# Designing a minibinder for a bacterial peroxiredoxin

The target was a bacterial thioredoxin-dependent peroxiredoxin.

Target sequence: MYMLKENVSAPDFKLIDQNNKIHTLSDYKGKWIVIYFYPRDNSPGCTTEAKNFRDNVDKFKKLNTEVIGISPDSPLSHKKFTDQYNLPIILLSDPEKEVISKYHAGGIITKRISYLINPDGVIKKVYPTVNPAKHAEEILSDLEEFRN

Starting binder sequence: SEREKRLKRNLDRLFDLLSSLAHAIINYKTGVSDYKKAKAGYDPKDEESRKLLEATIAETLFYKDLIKFIIKLIKKQIIKVEES

Here is the predicted structure of the unmutated complex.
Amino acid sequence: MYMLKENVSAPDFKLIDQNNKIHTLSDYKGKWIVIYFYPRDNSPGCTTEAKNFRDNVDKFKKLNTEVIGISPDSPLSHKKFTDQYNLPIILLSDPEKEVISKYHAGGIITKRISYLINPDGVIKKVYPTVNPAKHAEEILSDLEEFRN
Amino acid sequence: SEREKRLKRNLDRLFDLLSSLAHAIINYKTGVSDYKKAKAGYDPKDEESRKLLEATIAETLFYKDLIKFIIKLIKKQIIKVEES
């Protein structure tokens, strides 16, 4: 398993979301971040994962946490995906897979892995194996532990 | 040495393929589970039910074929490691 290590600084990024807004890691200083990588929009597994985060978004907000998805899909694809399923989460487009590579989520197909990053930009938890239907609850449980 | 550098590169590539295989297998298992749920809820008079079933079948087959492809790449990469 060659994910990034816990307790190291998260790699920087600069990517466009589904509304063509630019996001950087530094934009989230002061907040917890869940970055979840996924293979592609609209597949059943990726849809389940996104819906699972959607259904828990208020809990993440109460914990000062932003959920960000990253895939190689275009901003237009992300927009269609978020509109179709009413996804209130930020989806960032990485078509060159530069950020995917920096986070070691690359390969033949982008891996379904996640990182929990604290308000100082430090990786606090890595998730090498993701169950799409239960992942948001898994992260929320870990997040409660770090806040205590 | 150049030989040690080449071996490390080839081993790193092999590890990346093995990691890709593990993730493809996980996605295949998820696809099979999603297929079973879609099949149980299938209503031939409901277009959304039919579309969901078709999507889960396609996704499962995609990962099944991807697994076969990655295994072929792993076999080739093992030879490269042995030749290093």
């Amino acid at each position: 398993m060659y994910m990034l290590k816990e307790n190291v600084s998260a790699p920087d990024f600069k990517l466009i979301d589904q509304n063509n807004k630019i996001h950087t890691l530094s934009d989230y200083k002061g907040k917890w971040i869940v970055i979840y990588f996924y293979p592609r929009d609209n597949s059943p597994g990726c849809t389940t994962e996104a819906k699972n985060f959607r259904d828990n978004v208020d809990k993440f907000k109460k914990l000062n946490t932003e959920v960000i998805g990253i895939s190689p899909d275009s901003p237009l694809s992300h927009k269609k995906f978020t509109d179709q399923y009413n996804l209130p989460i930020i989806l960032l487009s990485d078509p060159e897979k530069e950020v995917i590579s920096k986070y070691h989520a690359g390969g033949i197909i982008t891996k379904r892995i996640s990182y929990l990053i604290n308000p100082d930009g430090v990786i606090k938890k890595v998730y090498p194996t993701v169950n799409p239907a239960k992942h948001a609850e898994e992260i929320l449980s870990d997040l409660e532990e770090f806040r205590n | 040495s150049e030989r040690e550098k080449r071996l490390k590169r080839n081993l790193d590539r092999l590890f990346d393929l093995l990691s890709s295989l593990a993730h493809a297998i996980i996605n295949y298992k998820t696809g099979v589970s999603d297929y079973k749920k879609a099949k149980a809820g299938y209503d031939p008079k409901d277009e959304e039910s039919r579309k969901l079933l078709e999507a889960t079948i396609a996704e499962t087959l995609f990962y099944k074929d991807l697994i076969k492809f990655i295994i072929k790449l792993i076999k080739k990469q093992i030879i490269k490691v042995e030749e290093s």

Nothing was measured in the lab: every structure and outcome here came from a prediction model.

## The target's N-terminus and the loop around I108 and K111

The first variant, F15Y+Y63I+L73W, ranked lower than the start, which remained the working design. Originally, F15 on the binder's first helix lay against target M1 and Y2. On the second helix, Y63 rested on target I109 and L73 grazed target I108. The variant could not be placed reliably on the target, so its contacts offered no explanation.

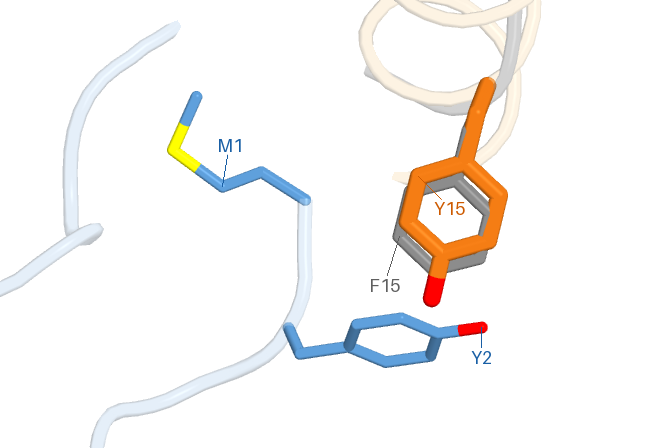
F15Y near target M1 and Y2, with the old side chain gray, the new one orange and target residues blue. Here and below, any dashes link polar atoms that lie close in one sampled model; some don't hold up in repeat predictions, and the text doesn't count them.

H23Q+L52E+T56I was also expected to be a weaker binder. H23 had leaned on target K111 and T56 on target P44, while L52 had no regular partner. With three changes and no dependable model of the complex, the loss could not be assigned to one mutation.

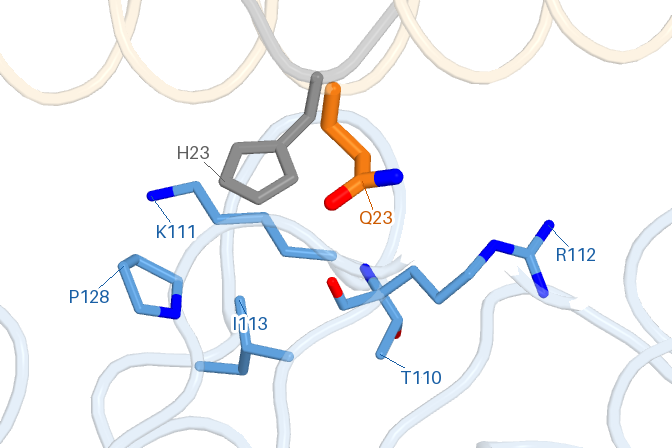
H23Q, overlaid on the earlier pose, near target K111, R112 and P128.

F15I+F69Y+L73R left the ranking about the same and was not kept. The smaller I15 only brushed target M1 and Y2, whereas Y69 settled against target I108, which F69 had hardly reached. Position 73 stayed at the fringe. The lost and gained packing may have cancelled, or neither mattered much.

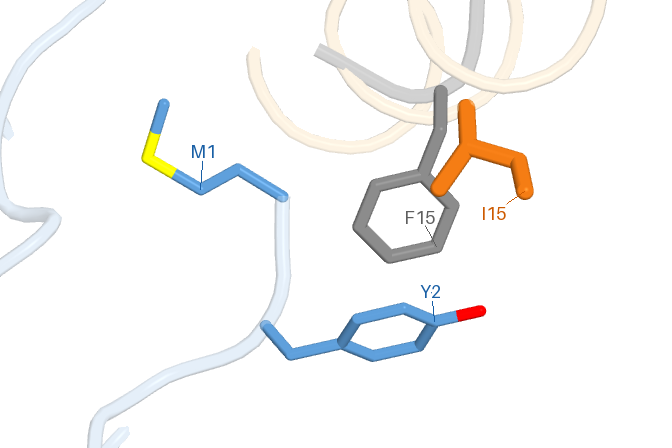
F15I beside target M1 and Y2.

With H23Y+K75E, the design ranked lower. H23 had touched target K111, K75 had no consistent contact, and the variant's placement was uncertain. Tyrosine may have been too bulky for position 23, although the charge reversal at 75 could also have contributed.

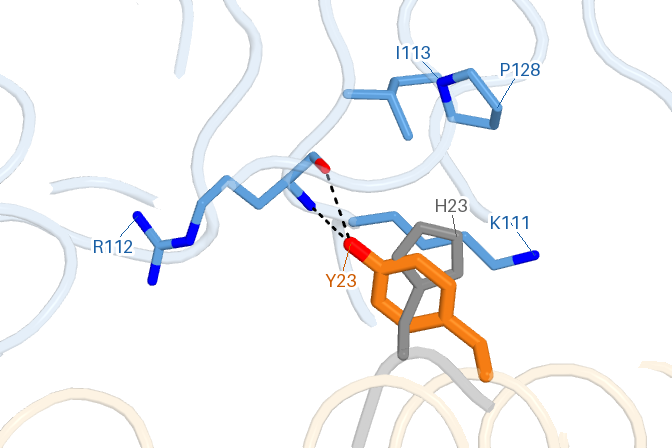
H23Y near target K111, R112 and P128.

## The target's backbone at R112 and V130

I26F+L66V ranked below the working design. I26 had sat loosely by target T129 and V130, and L66 had packed against target I109. No reliable pose emerged, but a large ring could have crowded the first site while the shorter valine loosened the second.

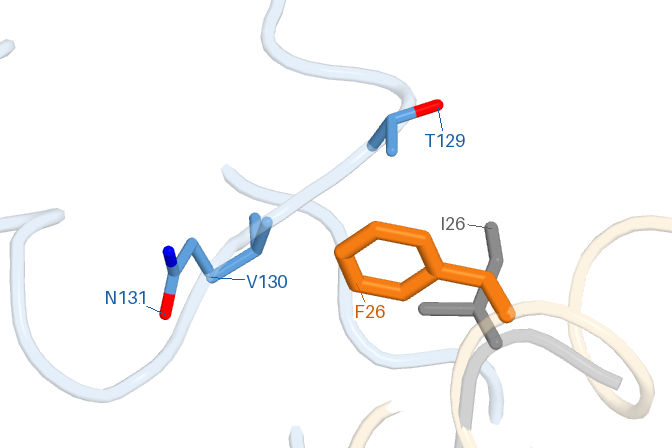
I26F near target T129, V130 and N131.

H23N+I26N was expected to be a far stronger binder and became the working design. N23 kept the contact with target K111 and added a hydrogen bond to the backbone of target R112. One helical turn along, N26 lay against target T129 and hydrogen-bonded to the backbone of target V130. Binder F69 also closed onto target I108. Loops often leave backbone groups exposed, and asparagine's amide can both donate and accept hydrogen bonds. That match probably explained the gain, though neither mutation was tested alone.

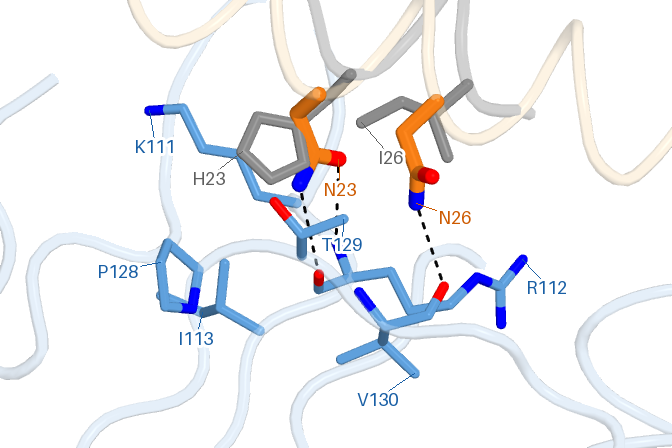
H23N+I26N with target K111, R112, T129 and V130.

S19Y+N26I+Y63W ranked far lower and had no convincing placement. Isoleucine's side chain could not supply the hydrogen bond that N26 had made to target V130. The other mutations added bulk where S19 had skimmed target M1, Y2 and K111, and where Y63 had met target I109, so crowding was another possible cause.

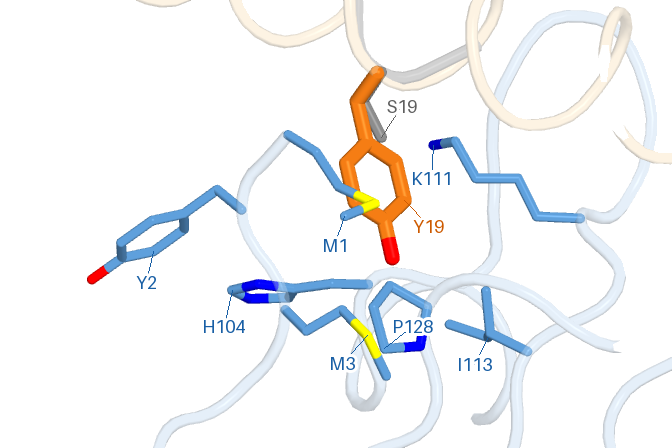
S19Y, overlaid on the earlier pose, near target M1, Y2 and K111.

A much weaker binder was predicted for F15V+N27R+F62I. N27 had hydrogen-bonded to target R112, F62 had rested on target I109, and F15 had only grazed target M1. The new contacts could not be established, but an arginine at 27 may have been repelled by the target's own arginine.

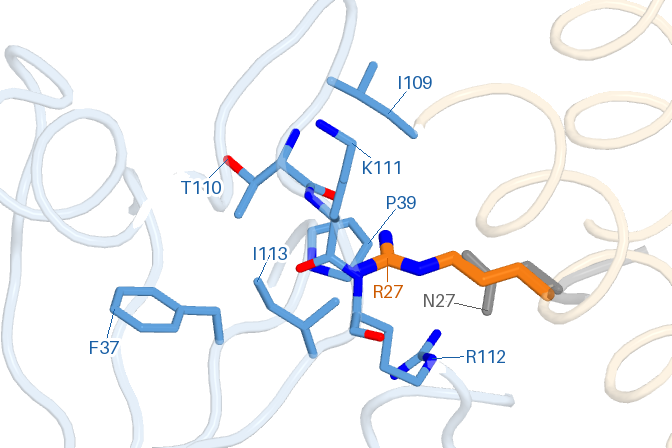
N27R, overlaid on the earlier pose, near target P39, I109 and R112.

S20T+N23Q+N26S also ranked far lower, without a trustworthy pose. S20 had made only glancing contact with target G107, I108 and K111, but the two asparagines had bonded to the backbone at target R112 and V130. Lengthening one side chain while shortening the other may have upset that arrangement, even though both stayed polar.

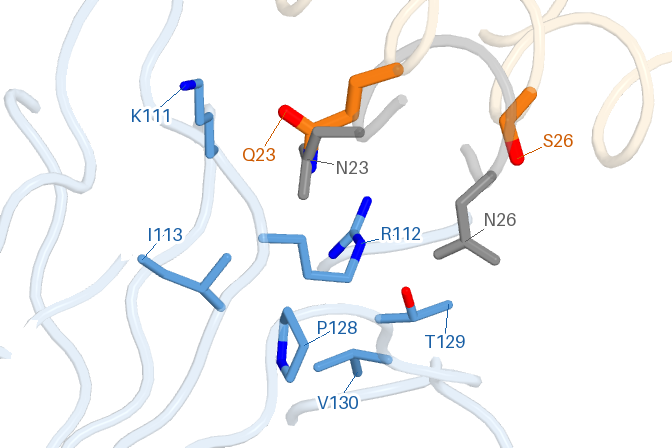
N23Q+N26S near target R112, P128 and V130.

## The target's P44 patch and the neighbouring loops

F15L+A55I+L73H was expected to bind far more weakly. F15 and L73 had been marginal contacts with target M1 and I108, respectively, whereas A55 on the second helix had sat directly against target P44. A branched isoleucine may not have fitted in place of that methyl group, though the complex was too uncertain to show it.

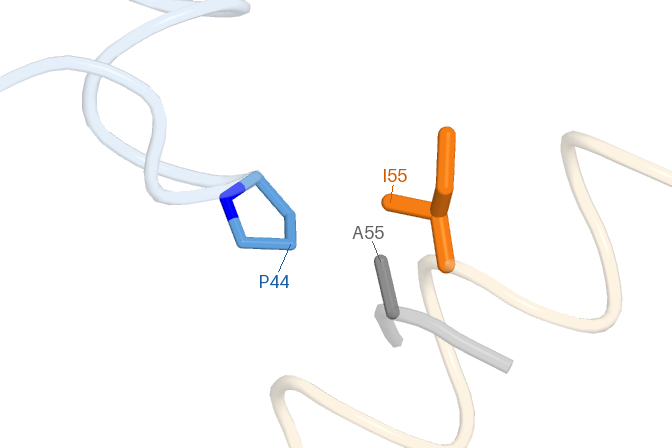
A55I beside target P44.

N23H+F69Y fell far below the working design. H23 still touched target K111 but lacked the hydrogen bond to the backbone of target R112. Y69 did not hold the contact with target I108, and binder F62 came away from target I109. Both helices thus lost contacts, and the ring at 23 seemed a poor substitute for an amide.

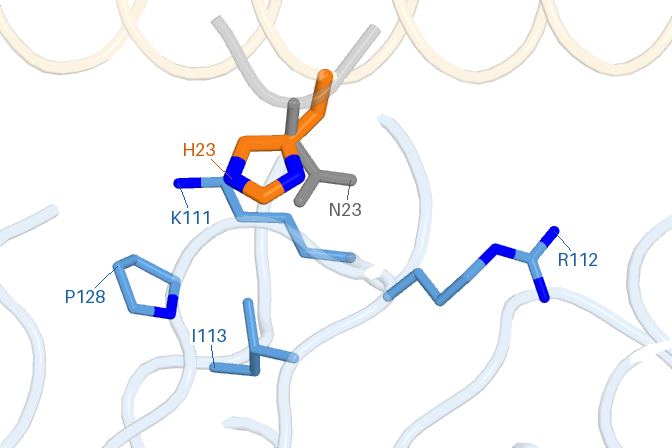
N23H near target K111 and R112.

D34Y+E59S ranked far lower too, and its binding position was unresolved. E59 had lain against target P44 while hydrogen-bonding to target S43 and the backbone of target G45. Serine was probably too short to do the same. D34 had only brushed target G45 and T48, and the effect of tyrosine there could not be separated out.

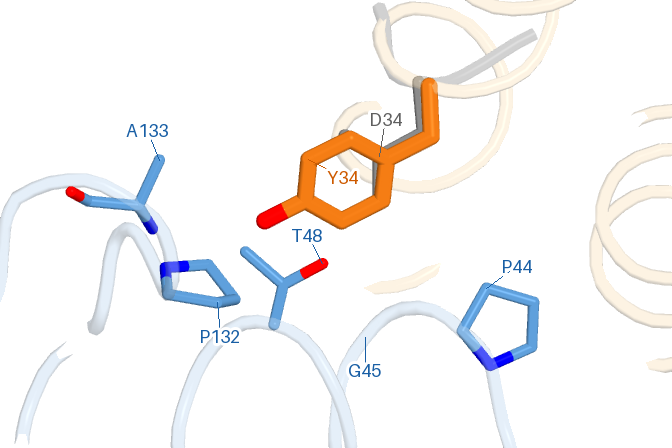
D34Y near target P44, G45 and T48.

For N23Y+T56Y, the prediction was a far weaker binder. Large rings replaced the amide bonded to target R112 and the small threonine against target P44, and no clear pose remained. Both variants carrying Y23 had now ranked lower, which suggested a poor fit, although each included another mutation.

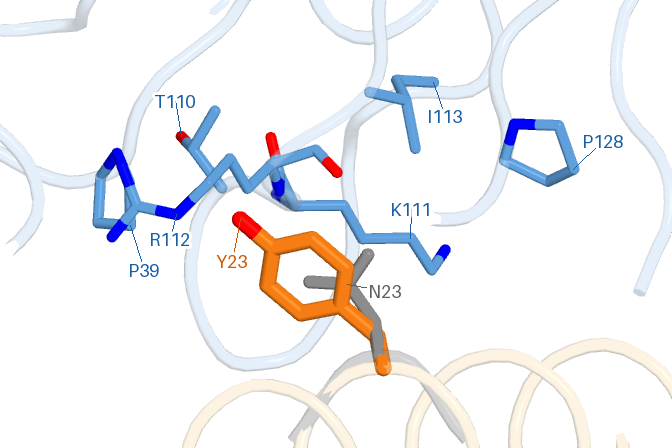
N23Y, overlaid on the earlier pose, near target K111, R112 and P128.

S20A+N27G ranked much lower and could not be positioned with confidence. S20's contacts had been slight, so the likelier cause was glycine at 27. It removed the side chain that had hydrogen-bonded to target R112, and glycine also tends to destabilize helices.

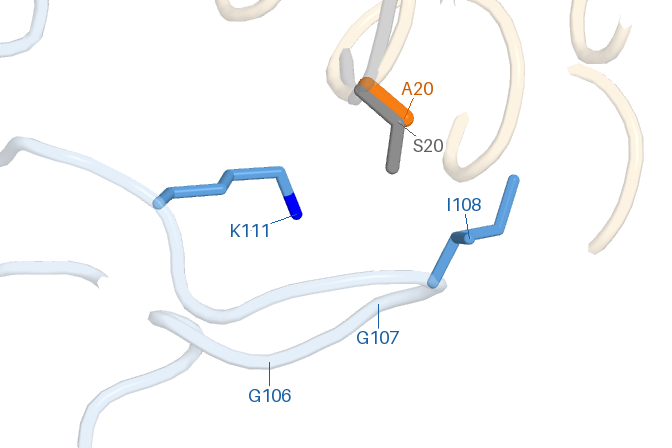
S20A, overlaid on the earlier pose, near target G107, I108 and K111.

N23Q+D34L ranked far higher, and both mutations entered the working design. The longer Q23 lay along target K111 and R112, kept the backbone hydrogen bond to R112 and added one to the backbone of target P128. L34 replaced a barely engaged charge with a hydrophobic side chain against the ring of target P44. Either change could have driven the gain. Q23 had appeared in two lower-ranked variants, so its value apparently depended on the residues that accompanied it.

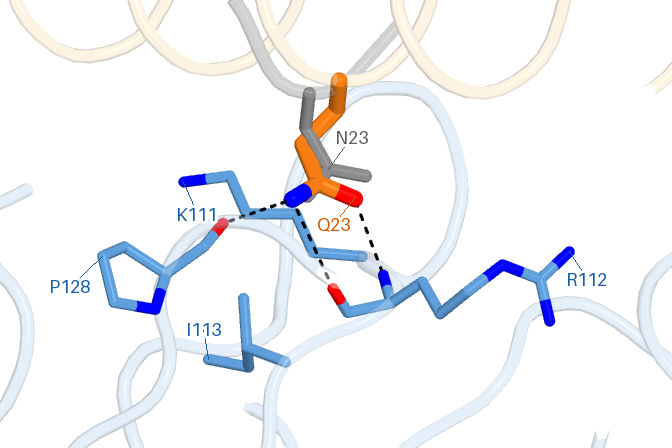
N23Q with target K111, R112 and P128.

## Along the target's loop from G107 to R112

Y63F+F69W was expected to be a weaker binder than this working design. F63 still rested on target I109 and W69 on target I108, so the contacts did not explain the drop. The missing hydroxyl at 63 or the larger ring at 69 may have mattered.

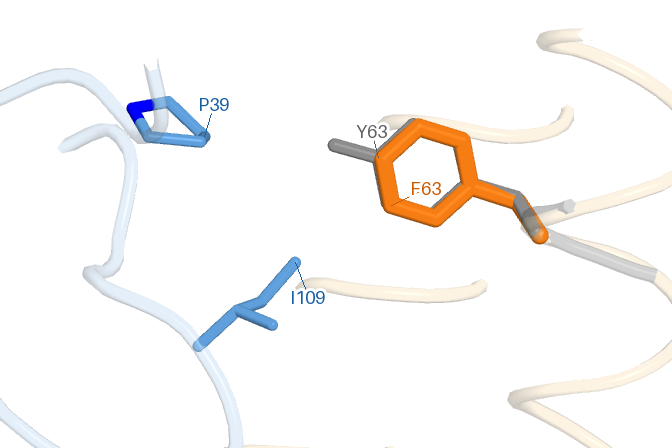
Y63F near target P39 and I109.

E59R+Y63N ranked far lower, leaving no reliable pose. Arginine reversed the charge of the residue that had hydrogen-bonded to target S43 and G45, and asparagine removed the ring against target I109. Either loss was a plausible cause.

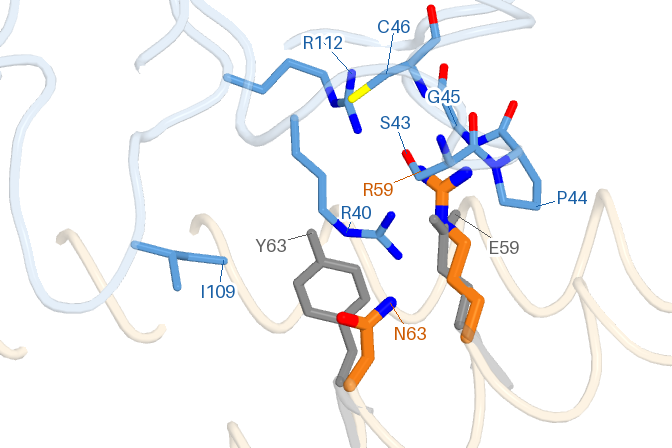
E59R+Y63N, overlaid on the earlier pose, near target S43, P44, G45 and I109.

S20D+Q23N+D46S ranked higher and was carried forward. Where serine had made only light contact, D20 packed against target G107 and I108 and formed a salt bridge with target K111. N23 kept the backbone hydrogen bond to target R112 but gave up the one to target P128, and binder S19 lost a hydrogen bond to target K111. Position 46, in a binder loop, had no lasting contact before or after. The new charge pair plausibly outweighed the losses, though it was not isolated.

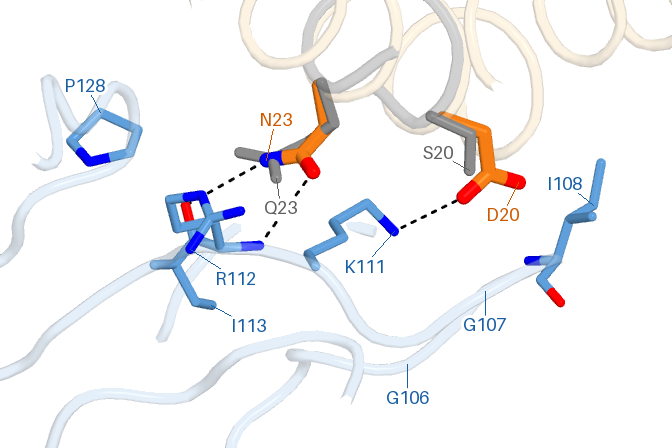
S20D+Q23N with target G107, I108, K111 and R112.

## The whole interface

That variant was the best overall and was expected to be a far stronger binder than the start, from which it differed by S20D+H23N+I26N+D34L+D46S. Its interface was modelled with confidence.

Final binder sequence: SEREKRLKRNLDRLFDLLSDLANAINNYKTGVSLYKKAKAGYDPKSEESRKLLEATIAETLFYKDLIKFIIKLIKKQIIKVEES

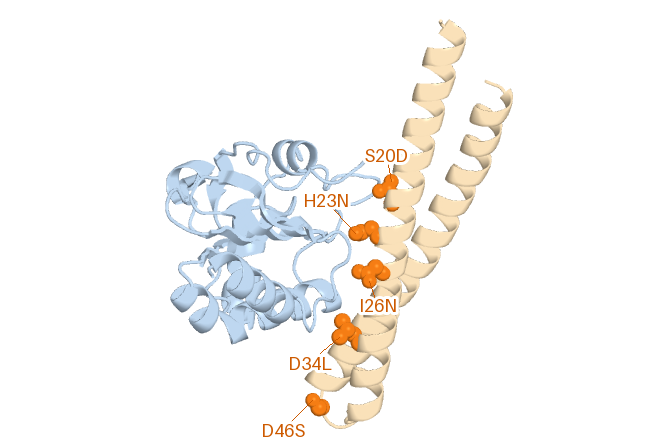
The final complex, with the target pale blue, the binder pale orange and side chains that differ from the start as orange spheres.

On the binder's first helix, the predictions favored a run of polar side chains: aspartate at 20 for target K111, asparagine or glutamine at 23 for the backbone of target R112, asparagine at 26 for the backbone of target V130, and asparagine at 27 for target R112. Flanking these, D16 bonded to the backbone of target M1, T30 met target P132, and a hydrophobic leucine at 34 covered target P44 and T48.

On the second helix, they favored keeping the starting residues. Small A55 and T56 sat against target P44, and E59 hydrogen-bonded to target S43 and G45. A largely hydrophobic face held the target's two loop isoleucines, with F62, Y63 and L66 on target I109, and F69 and I70 on target I108.

The predictions disfavored rings at binder positions 23 and 26, arginine or glycine at 27, bulk at 55 and 56, and the replacements tried for E59 and Y63. Because every variant combined mutations, these cautions described patterns across variants rather than the effects of single residues.